# Substitutions in an antibody Fv against RNA polymerase subunit omega

The target is DNA-directed RNA polymerase subunit omega from Campylobacterales.

Target sequence: MERLEERISRALKQVDNDRYVLAIAVGQRADELSKGAKPLLSQNTQKMKYTDIAIDEIASGLLKINGFTDKK

Starting Fv, numbered sequentially along each chain: VH: QVQLVQSGAEVKKPGSSVKVSCKASGGTFSKYIFSWVRQAPGQGLEYLGWIKVISGLTKYNEKFKGRVTITADKSTSTAYMELSSLRSEDTAVYYCARGEYLRYQIYYPFEYWGQGTMVTVSS VL: DVVMTQSPLSLPVTLGQPASISCRSSQSLESLLSYGNLYWFQQRPGQSPRRLIYKISELDSGVPDRFSGSGSGTDFTLKISRVEAEDVGVYYCMQDLFAPYTFGQGTKLEIK

Here is the predicted structure of the unmutated complex.
Amino acid sequence: MERLEERISRALKQVDNDRYVLAIAVGQRADELSKGAKPLLSQNTQKMKYTDIAIDEIASGLLKINGFTDKK
Amino acid sequence: QVQLVQSGAEVKKPGSSVKVSCKASGGTFSKYIFSWVRQAPGQGLEYLGWIKVISGLTKYNEKFKGRVTITADKSTSTAYMELSSLRSEDTAVYYCARGEYLRYQIYYPFEYWGQGTMVTVSS
Amino acid sequence: DVVMTQSPLSLPVTLGQPASISCRSSQSLESLLSYGNLYWFQQRPGQSPRRLIYKISELDSGVPDRFSGSGSGTDFTLKISRVEAEDVGVYYCMQDLFAPYTFGQGTKLEIK
């Protein structure tokens, strides 16, 4: 199993190394998962914390992160 | 005015590779995401992947199993897509498209499209 | 992959009459991480695709206001209030929330 710091490093690359964006995205996705959203990972996620699922989804580039600010 | 001008049509044999270019004008090249889509004759649109020019980050449709490589050259304002191990089913028009990349990870793809490049794969 | 299903696939329309094209996604496109992950494209005969609508309902520059987009969740609609001859072509919806980006199969609009 990949170490947490390596997973976070891969996830950071997906958000241009912006730690603030990553923190918000992980929180938002974990919230979606806690409310019944389907995990996007191919592996069994039953024993994973929602935040760990979110980190791995983002690290694998499985969903779009778009919209903390207006587009003006 | 925004323009995406693609390289000319190509005829290729199975097993070879093709590299299509997409020269962009209008705006600052490094501010954009360039995406690649193909359309087989009489068929719909199929996404291949994209590149975020400023960072070099790429994302690929895994259907192609590493056969697609997307690059960008800031000095010539040109994006490239290379498809290797060509098969007859890769015969298609290949399009590049540009999407705006805004601050804080905001982007909307496919705003402007190139004219398309016909790639024919035949023995 | 998220499957985008368009209906109808063939749409003959009388000039000046309205047209409506449905697009349904196999998964909800609602997300806290990204809004408006549904797009519409027009491909006129012999031309490259053109983006008509982004963010579900936002018209691109130069697109006539007789075009409109709406929807949420899994169900989205493109409407043309009064079809003109220049509207002939194939219309595609697309989602970009989930990798890979996927297009609908297309709706061919023709004047009957």
């Amino acid at each position: 199993m990949e170490r947490l710091e390596e997973r976070i490093s891969r996830a950071l690359k997906q958000v241009d190394n912006d730690r603030y964006v990553l923190a918000i995205a992980v929180g938002q996705r974990a919230d979606e998962l806690s409310k019944g959203a389907k995990p996007l990972l191919s592996q069994n996620t039953q024993k994973m914390k929602y935040t760990d699922i979110a980190i791995d989804e983002i690290a694998s580039g499985l969903l779009k992160i778009n919209g903390f600010t207006d587009k003006k | 005015q925004v323009q995406l001008v693609q390289s000319g049509a190509e005829v290729k044999k199975p097993g070879s590779s093709v590299k299509v270019s997409c020269k962009a004008s209008g705006g600052t090249f490094s501010k954009y995401i360039f995406s690649w889509v193909r359309q087989a004759p009489g068929q719909g649109l199929e996404y291949l992947g994209w590149i975020k020019v400023i960072s070099g980050l790429t994302k690929y449709n895994e259907k192609f199993k590493g056969r697609v490589t997307i690059t960008a050259d800031k000095s010539t304002s040109t994006a490239y897509m290379e498809l290797s191990s060509l098969r007859s089913e890769d015969t298609a028009v290949y399009y590049c498209a540009r999407g705006e990349y805004l601050r804080y990870q905001i982007y909307y793809p496919f705003e402007y499209w190139g004219q398309g490049t016909m790639v024919t794969v035949s023995s | 992959d998220v499957v985008m299903t368009q209906s109808p696939l063939s749409l003959p329309v009388t000039l000046g009459q309205p047209a409506s094209i449905s697009c349904r996604s196999s998964q909800s496109l609602e997300s806290l991480l990204s809004y408006g992950n549904l797009y519409w494209f027009q491909q006129r005969p012999g031309q490259s695709p053109r983006r008509l609508i982004y963010k579900i309902s936002e018209l691109d520059s130069g697109v006539p206001d007789r075009f409109s987009g709406s929807g949420s969740g899994t169900d989205f609609t493109l409407k043309i209030s009064r079809v003109e001859a220049e509207d002939v072509g194939v219309y595609y919806c697309m989602q970009d929330l989930f990798a890979p980006y996927t297009f609908g199969q297309g709706t061919k609009l023709e004047i009957k």

All structures and outcomes are computed rather than measured, with each effect judged by comparing predicted interfaces.

## Heavy-chain R103K + Q105M + Y107H + light-chain Y54L

The modelled interface deteriorates relative to the starting design, the initial baseline. Heavy-chain M105 lies against target Q14 and V15 but loses glutamine's hydrogen bond to target D16. Heavy-chain H107 keeps its backbone bonds but stops packing against target K64. Either loss may matter, since the other two positions make no stable contact.

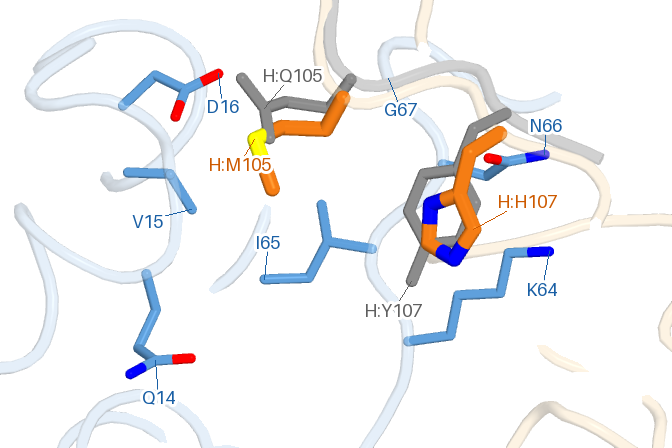
Heavy-chain Q105M + Y107H near target D16 and K64, with old side chains gray, new ones orange and target residues blue. Here and below, any dashes link polar atoms that lie close in one sampled model; the text follows the consensus of the predictions, so the two can differ.

## Light-chain L97Y + F98D

With this pair, the modelled interface deteriorates sharply. In the baseline, light-chain L97 bonds backbone to backbone with target K64, and light-chain F98 rests on target L40. Aspartate plausibly suits that hydrophobic neighbour poorly, but the variant cannot be placed reliably.

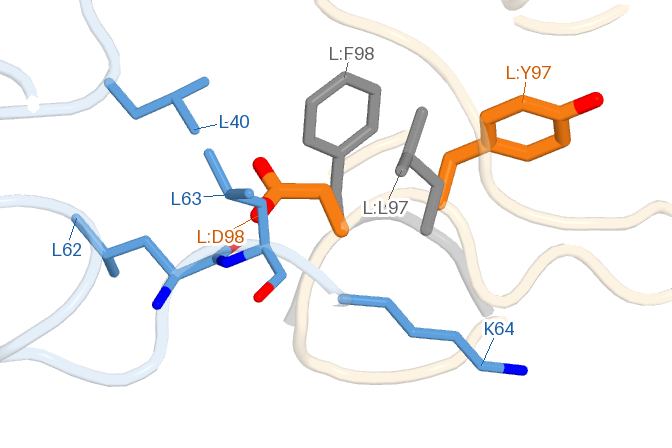
Light-chain L97Y + F98D overlaid on the baseline pose, near target L40 and K64.

## Light-chain S34Y + Y54F

The modelled interface deteriorates greatly, leaving the binding geometry uncertain. Light-chain S34 sits against target K64 and N66, where tyrosine may be too bulky. Light-chain Y54, in the framework, has no lasting contact, though an indirect effect is possible.

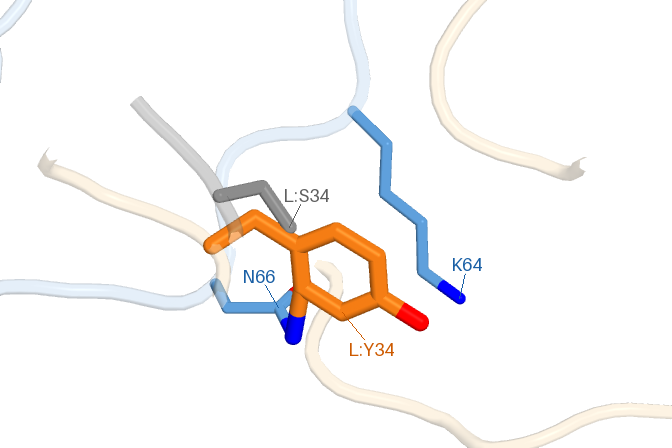
Light-chain S34Y beside target K64 and N66.

## Heavy-chain Y108K + light-chain S31K

These two lysines make the modelled interface deteriorate markedly. Light-chain S31 originally hydrogen-bonds to target E32, while heavy-chain Y108 only grazes target N66. Lysine complements glutamate in charge but may be too long to replace serine here; no dependable structure confirms this.

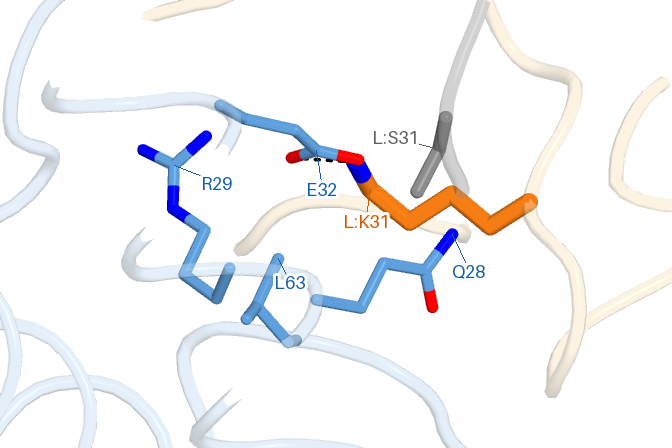
Light-chain S31K near target R29 and E32.

## Heavy-chain R103T + light-chain L32T + A99I

Here the modelled interface deteriorates, and the variant's placement is doubtful. In the baseline, light-chain L32 lies on target Q28, D31 and E32, light-chain A99 meets target L62, and heavy-chain R103 has no steady partner. Branching close to the backbone might disturb either light-chain contact.

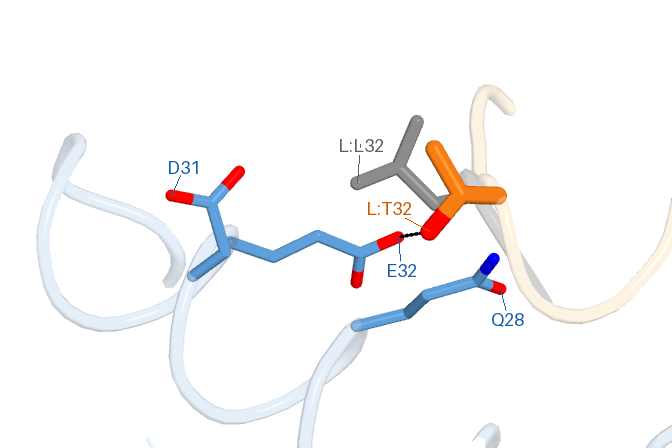
Light-chain L32T against target Q28, D31 and E32.

## Heavy-chain R103K + I106G

The modelled interface is essentially unchanged, so the baseline stands. Target D18 gains a salt bridge from heavy-chain K103 and a hydrogen bond from heavy-chain Y104. However, glycine sheds faint contacts, heavy-chain Q105 releases target V15 and D16, and light-chain S34 leaves target N66. Gains and losses appear to cancel.

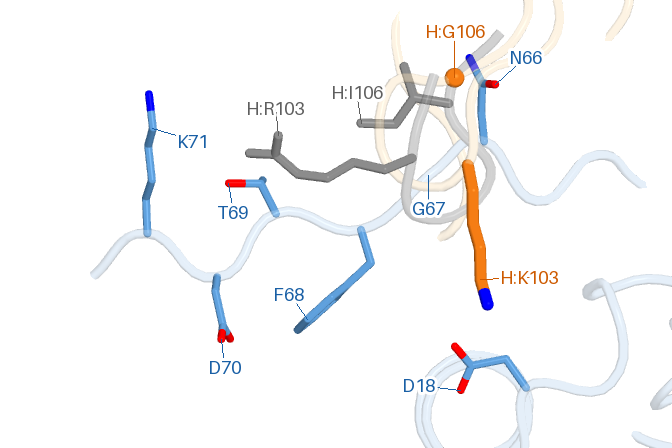
Heavy-chain R103K + I106G near target D18 and N66.

## Light-chain S34D + N37R

With these charges added, the modelled interface deteriorates severely and no reliable arrangement emerges. Both original residues lie near target K64, which arginine might repel. Together with light-chain S34Y, the result suggests a preference for serine at position 34, although neither variant isolates it.

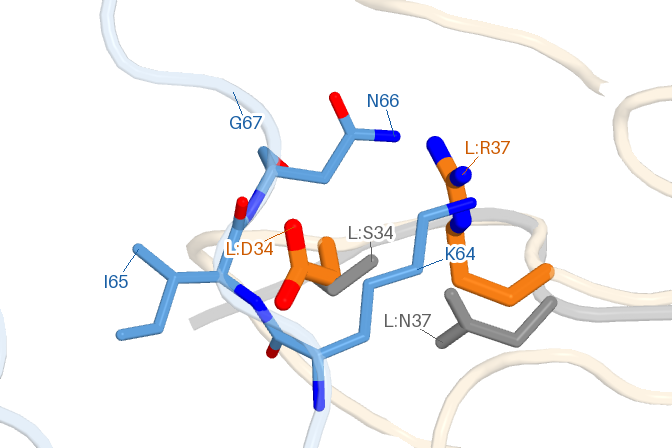
Light-chain S34D + N37R superimposed on the baseline pose, near target K64 and N66.

## Heavy-chain Y107N + light-chain L32H

The modelled interface deteriorates in this variant. Heavy-chain N107 preserves tyrosine's contacts, whereas light-chain H32 loses packing against target D31 and E32. The rigid imidazole may fit this helix less well than leucine.

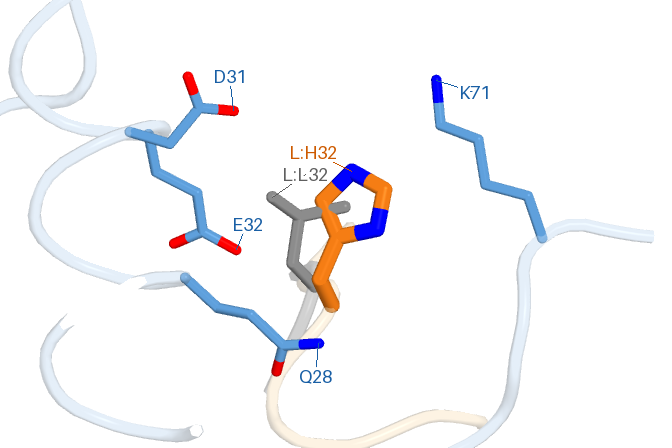
Light-chain L32H beside target Q28, D31 and E32.

## Heavy-chain Y104N + light-chain Y35R + D96N

The modelled interface deteriorates steeply. Both tyrosines only brush the target in the baseline, but light-chain D96 forms a salt bridge with target K64 that neutral asparagine cannot reproduce. This is a plausible cause, although the variant's own contacts are unresolved.

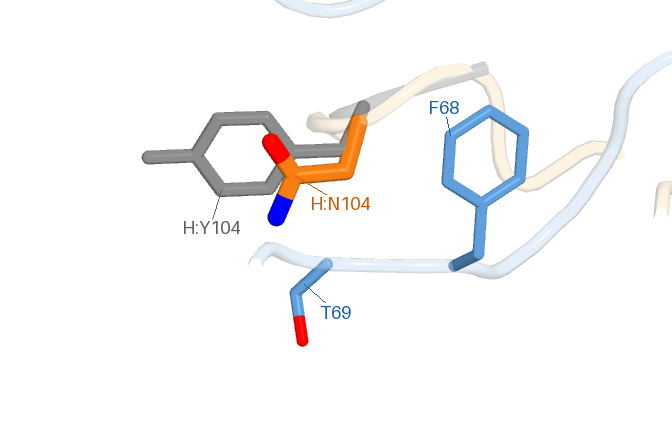
Heavy-chain Y104N near target F68 and T69.

## Heavy-chain Y101R + light-chain L32Q + Y35K

The modelled interface improves greatly, and all three substitutions enter the baseline. Light-chain Q32 retains packing on target Q28 and E32 and adds a hydrogen bond to target D31, suggesting that a flexible amide suits this polar helix face. Heavy-chain R101 loses tyrosine's bond to target D16, and light-chain K35 merely skims target N66. Their positive charges might still help near acidic residues, so credit cannot be divided.

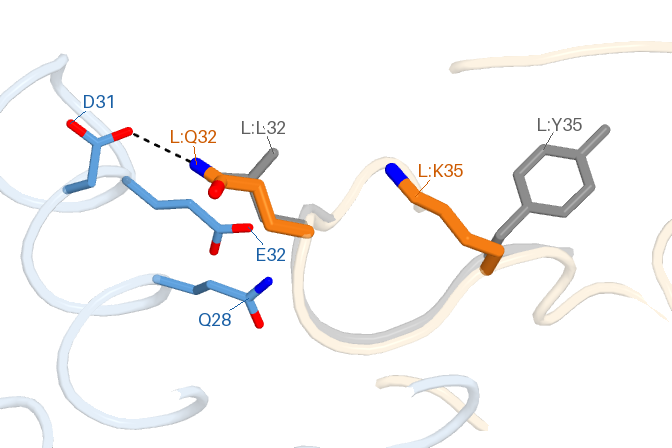
Light-chain L32Q + Y35K with target Q28, D31 and E32.

## Heavy-chain K59R + P109S + light-chain D96G

Against the new baseline, the modelled interface deteriorates sharply. Light-chain G96 abolishes the salt bridge to target K64, and new contacts from neighbouring residues apparently fail to compensate. Heavy-chain R59 trades a hydrogen bond to the target S60 backbone for one to target Q14, while heavy-chain position 109 stays marginal. Suspicion again falls on the missing carboxylate.

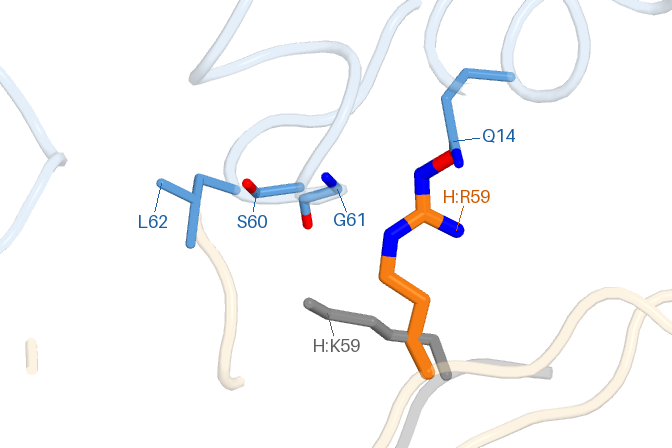
Heavy-chain K59R among target Q14, S60 and G61.

## Heavy-chain I33V + Y104R + Q105Y + light-chain L33V

The modelled interface improves, and all four substitutions are carried forward. Heavy-chain Y105 reaches beyond target V15 to V21, I65 and N66, covering a largely hydrophobic patch with its ring. Light-chain V33 keeps leucine's contacts and adds target I65 and F68. Heavy-chain R104 lies on target D16 instead of T69, while heavy-chain V33 has no stable partner. Broader nonpolar packing probably contributes to the gain.

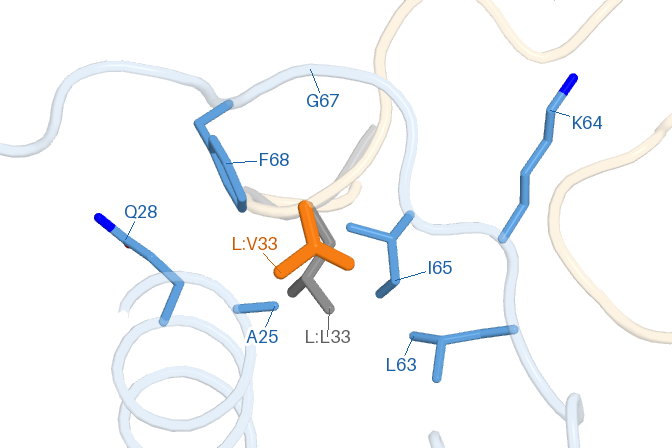
Light-chain L33V among target L63, I65 and F68.

## Heavy-chain R101Y + light-chain V33L

When these starting residues return, the modelled interface deteriorates. Heavy-chain R101 by now forms a salt bridge with target D16, which tyrosine does not replace, and light-chain L33 loses target F68. Either reversion could be responsible.

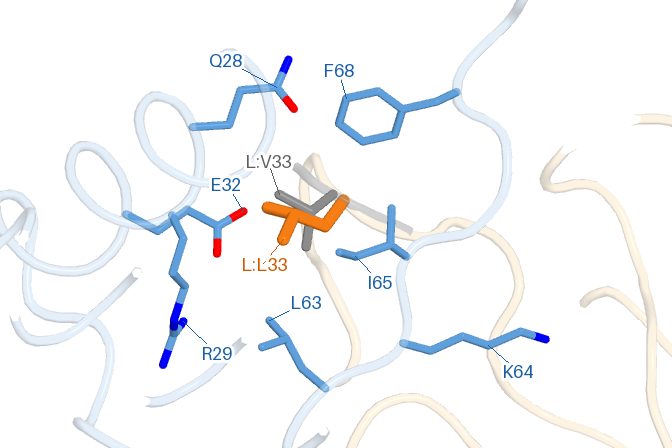
Light-chain V33L near target I65 and F68.

## Heavy-chain V33A + Y105F + light-chain K35Y + F98Q

The modelled interface deteriorates substantially. Heavy-chain F105 keeps the hydrophobic patch but loses a backbone hydrogen bond involving target D16, and light-chain Y35 loses the backbone pairing that lysine now makes with target N66. Light-chain Q98 still touches target L40, though with a more polar side chain, and heavy-chain A33 makes no consistent contact. Several modest losses may add up.

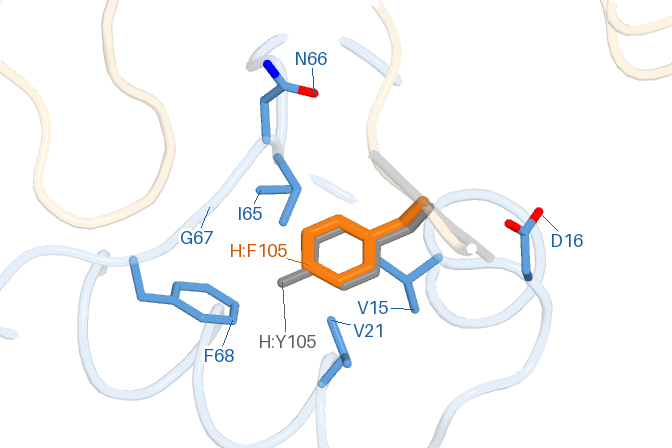
Heavy-chain Y105F with target V15, D16, V21 and I65.

## Heavy-chain R101K + light-chain N37S

With this pair the modelled interface improves, and the variant becomes the baseline. Neither new residue steadily touches the target, and heavy-chain position 101 gives up its salt bridge to target D16. Elsewhere, light-chain Q32 gains a bond to the target Q28 backbone and light-chain L97 meets target L63, while other contacts disappear. The contacts do not clearly explain the gain.

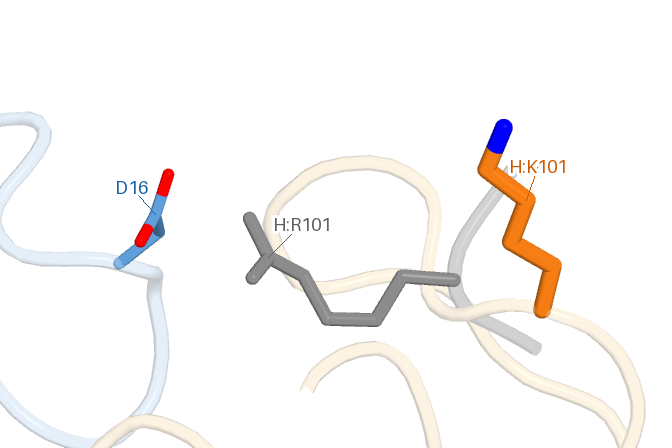
Heavy-chain R101K near target D16.

## Light-chain Q32L + V33F + D96E + L97F

The modelled interface deteriorates strongly. Light-chain E96 and F97 preserve their predecessors' contacts, and light-chain F33 exchanges target L63 for A25, Q28 and R29. Light-chain L32, however, loses all of glutamine's hydrogen bonds, to target Q28, D31, E32 and T69. That loss is a likely contributor, perhaps compounded by the bulky ring next door.

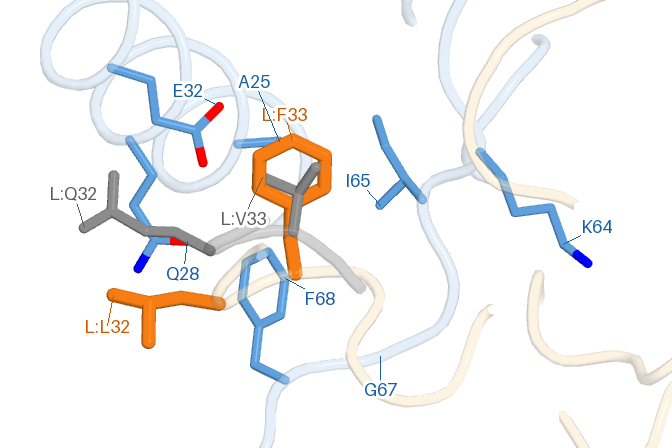
Light-chain Q32L + V33F near target Q28, E32 and F68.

## Heavy-chain Y105G + I106E + Y107H + light-chain S31A

Under these substitutions, the modelled interface deteriorates. Heavy-chain G105 has no side chain to cover target V15, V21 and I65, and light-chain A31 lacks the hydroxyl that bonded to target E32. New contacts, including heavy-chain E106 on target G67 and a hydrogen bond from heavy-chain H107 to target K64, seem insufficient compensation.

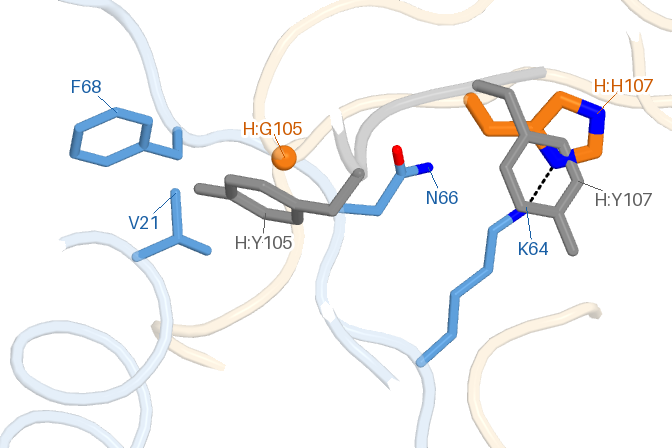
Heavy-chain Y105G + Y107H near target V21 and K64, with the baseline binder overlaid on the variant's pose.

## The resulting design

The best design carries heavy-chain I33V + Y101K + Y104R + Q105Y and light-chain L32Q + L33V + Y35K + N37S. Its modelled interface improves greatly over the start and is predicted with confidence.

Final sequence: VH: QVQLVQSGAEVKKPGSSVKVSCKASGGTFSKYVFSWVRQAPGQGLEYLGWIKVISGLTKYNEKFKGRVTITADKSTSTAYMELSSLRSEDTAVYYCARGEKLRRYIYYPFEYWGQGTMVTVSS VL: DVVMTQSPLSLPVTLGQPASISCRSSQSLESQVSKGSLYWFQQRPGQSPRRLIYKISELDSGVPDRFSGSGSGTDFTLKISRVEAEDVGVYYCMQDLFAPYTFGQGTKLEIK

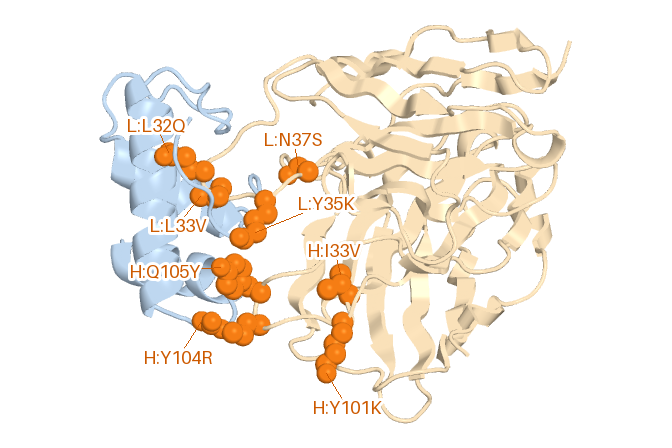
The final complex, with the target pale blue, the binder pale orange and substituted side chains as orange spheres.

## What the predictions favor

The interface centres on the target loop from L62 to T69, held through backbone hydrogen bonds by heavy-chain Y107 and light-chain V33, S34, L97 and A99. The predictions favor an acid at light-chain position 96 to pair with target K64; both variants that remove it fare much worse.

Beside the helix bearing target Q28, D31 and E32, they favor neutral hydrogen-bonding side chains, namely light-chain S31 and Q32. Nonpolar surfaces appear best served by compact light-chain V33 on target L63, I65 and F68, aromatic light-chain F98 on target L40, and heavy-chain Y105 on target V15, V21 and I65. Heavy-chain R104 supplies a positive charge for target D18.

The predictions disfavor bulk or charge at light-chain positions 31 and 34, polar replacements for light-chain F98, and loss of the tyrosine at heavy-chain position 105. Because every variant combines substitutions, these preferences for individual positions remain inferences.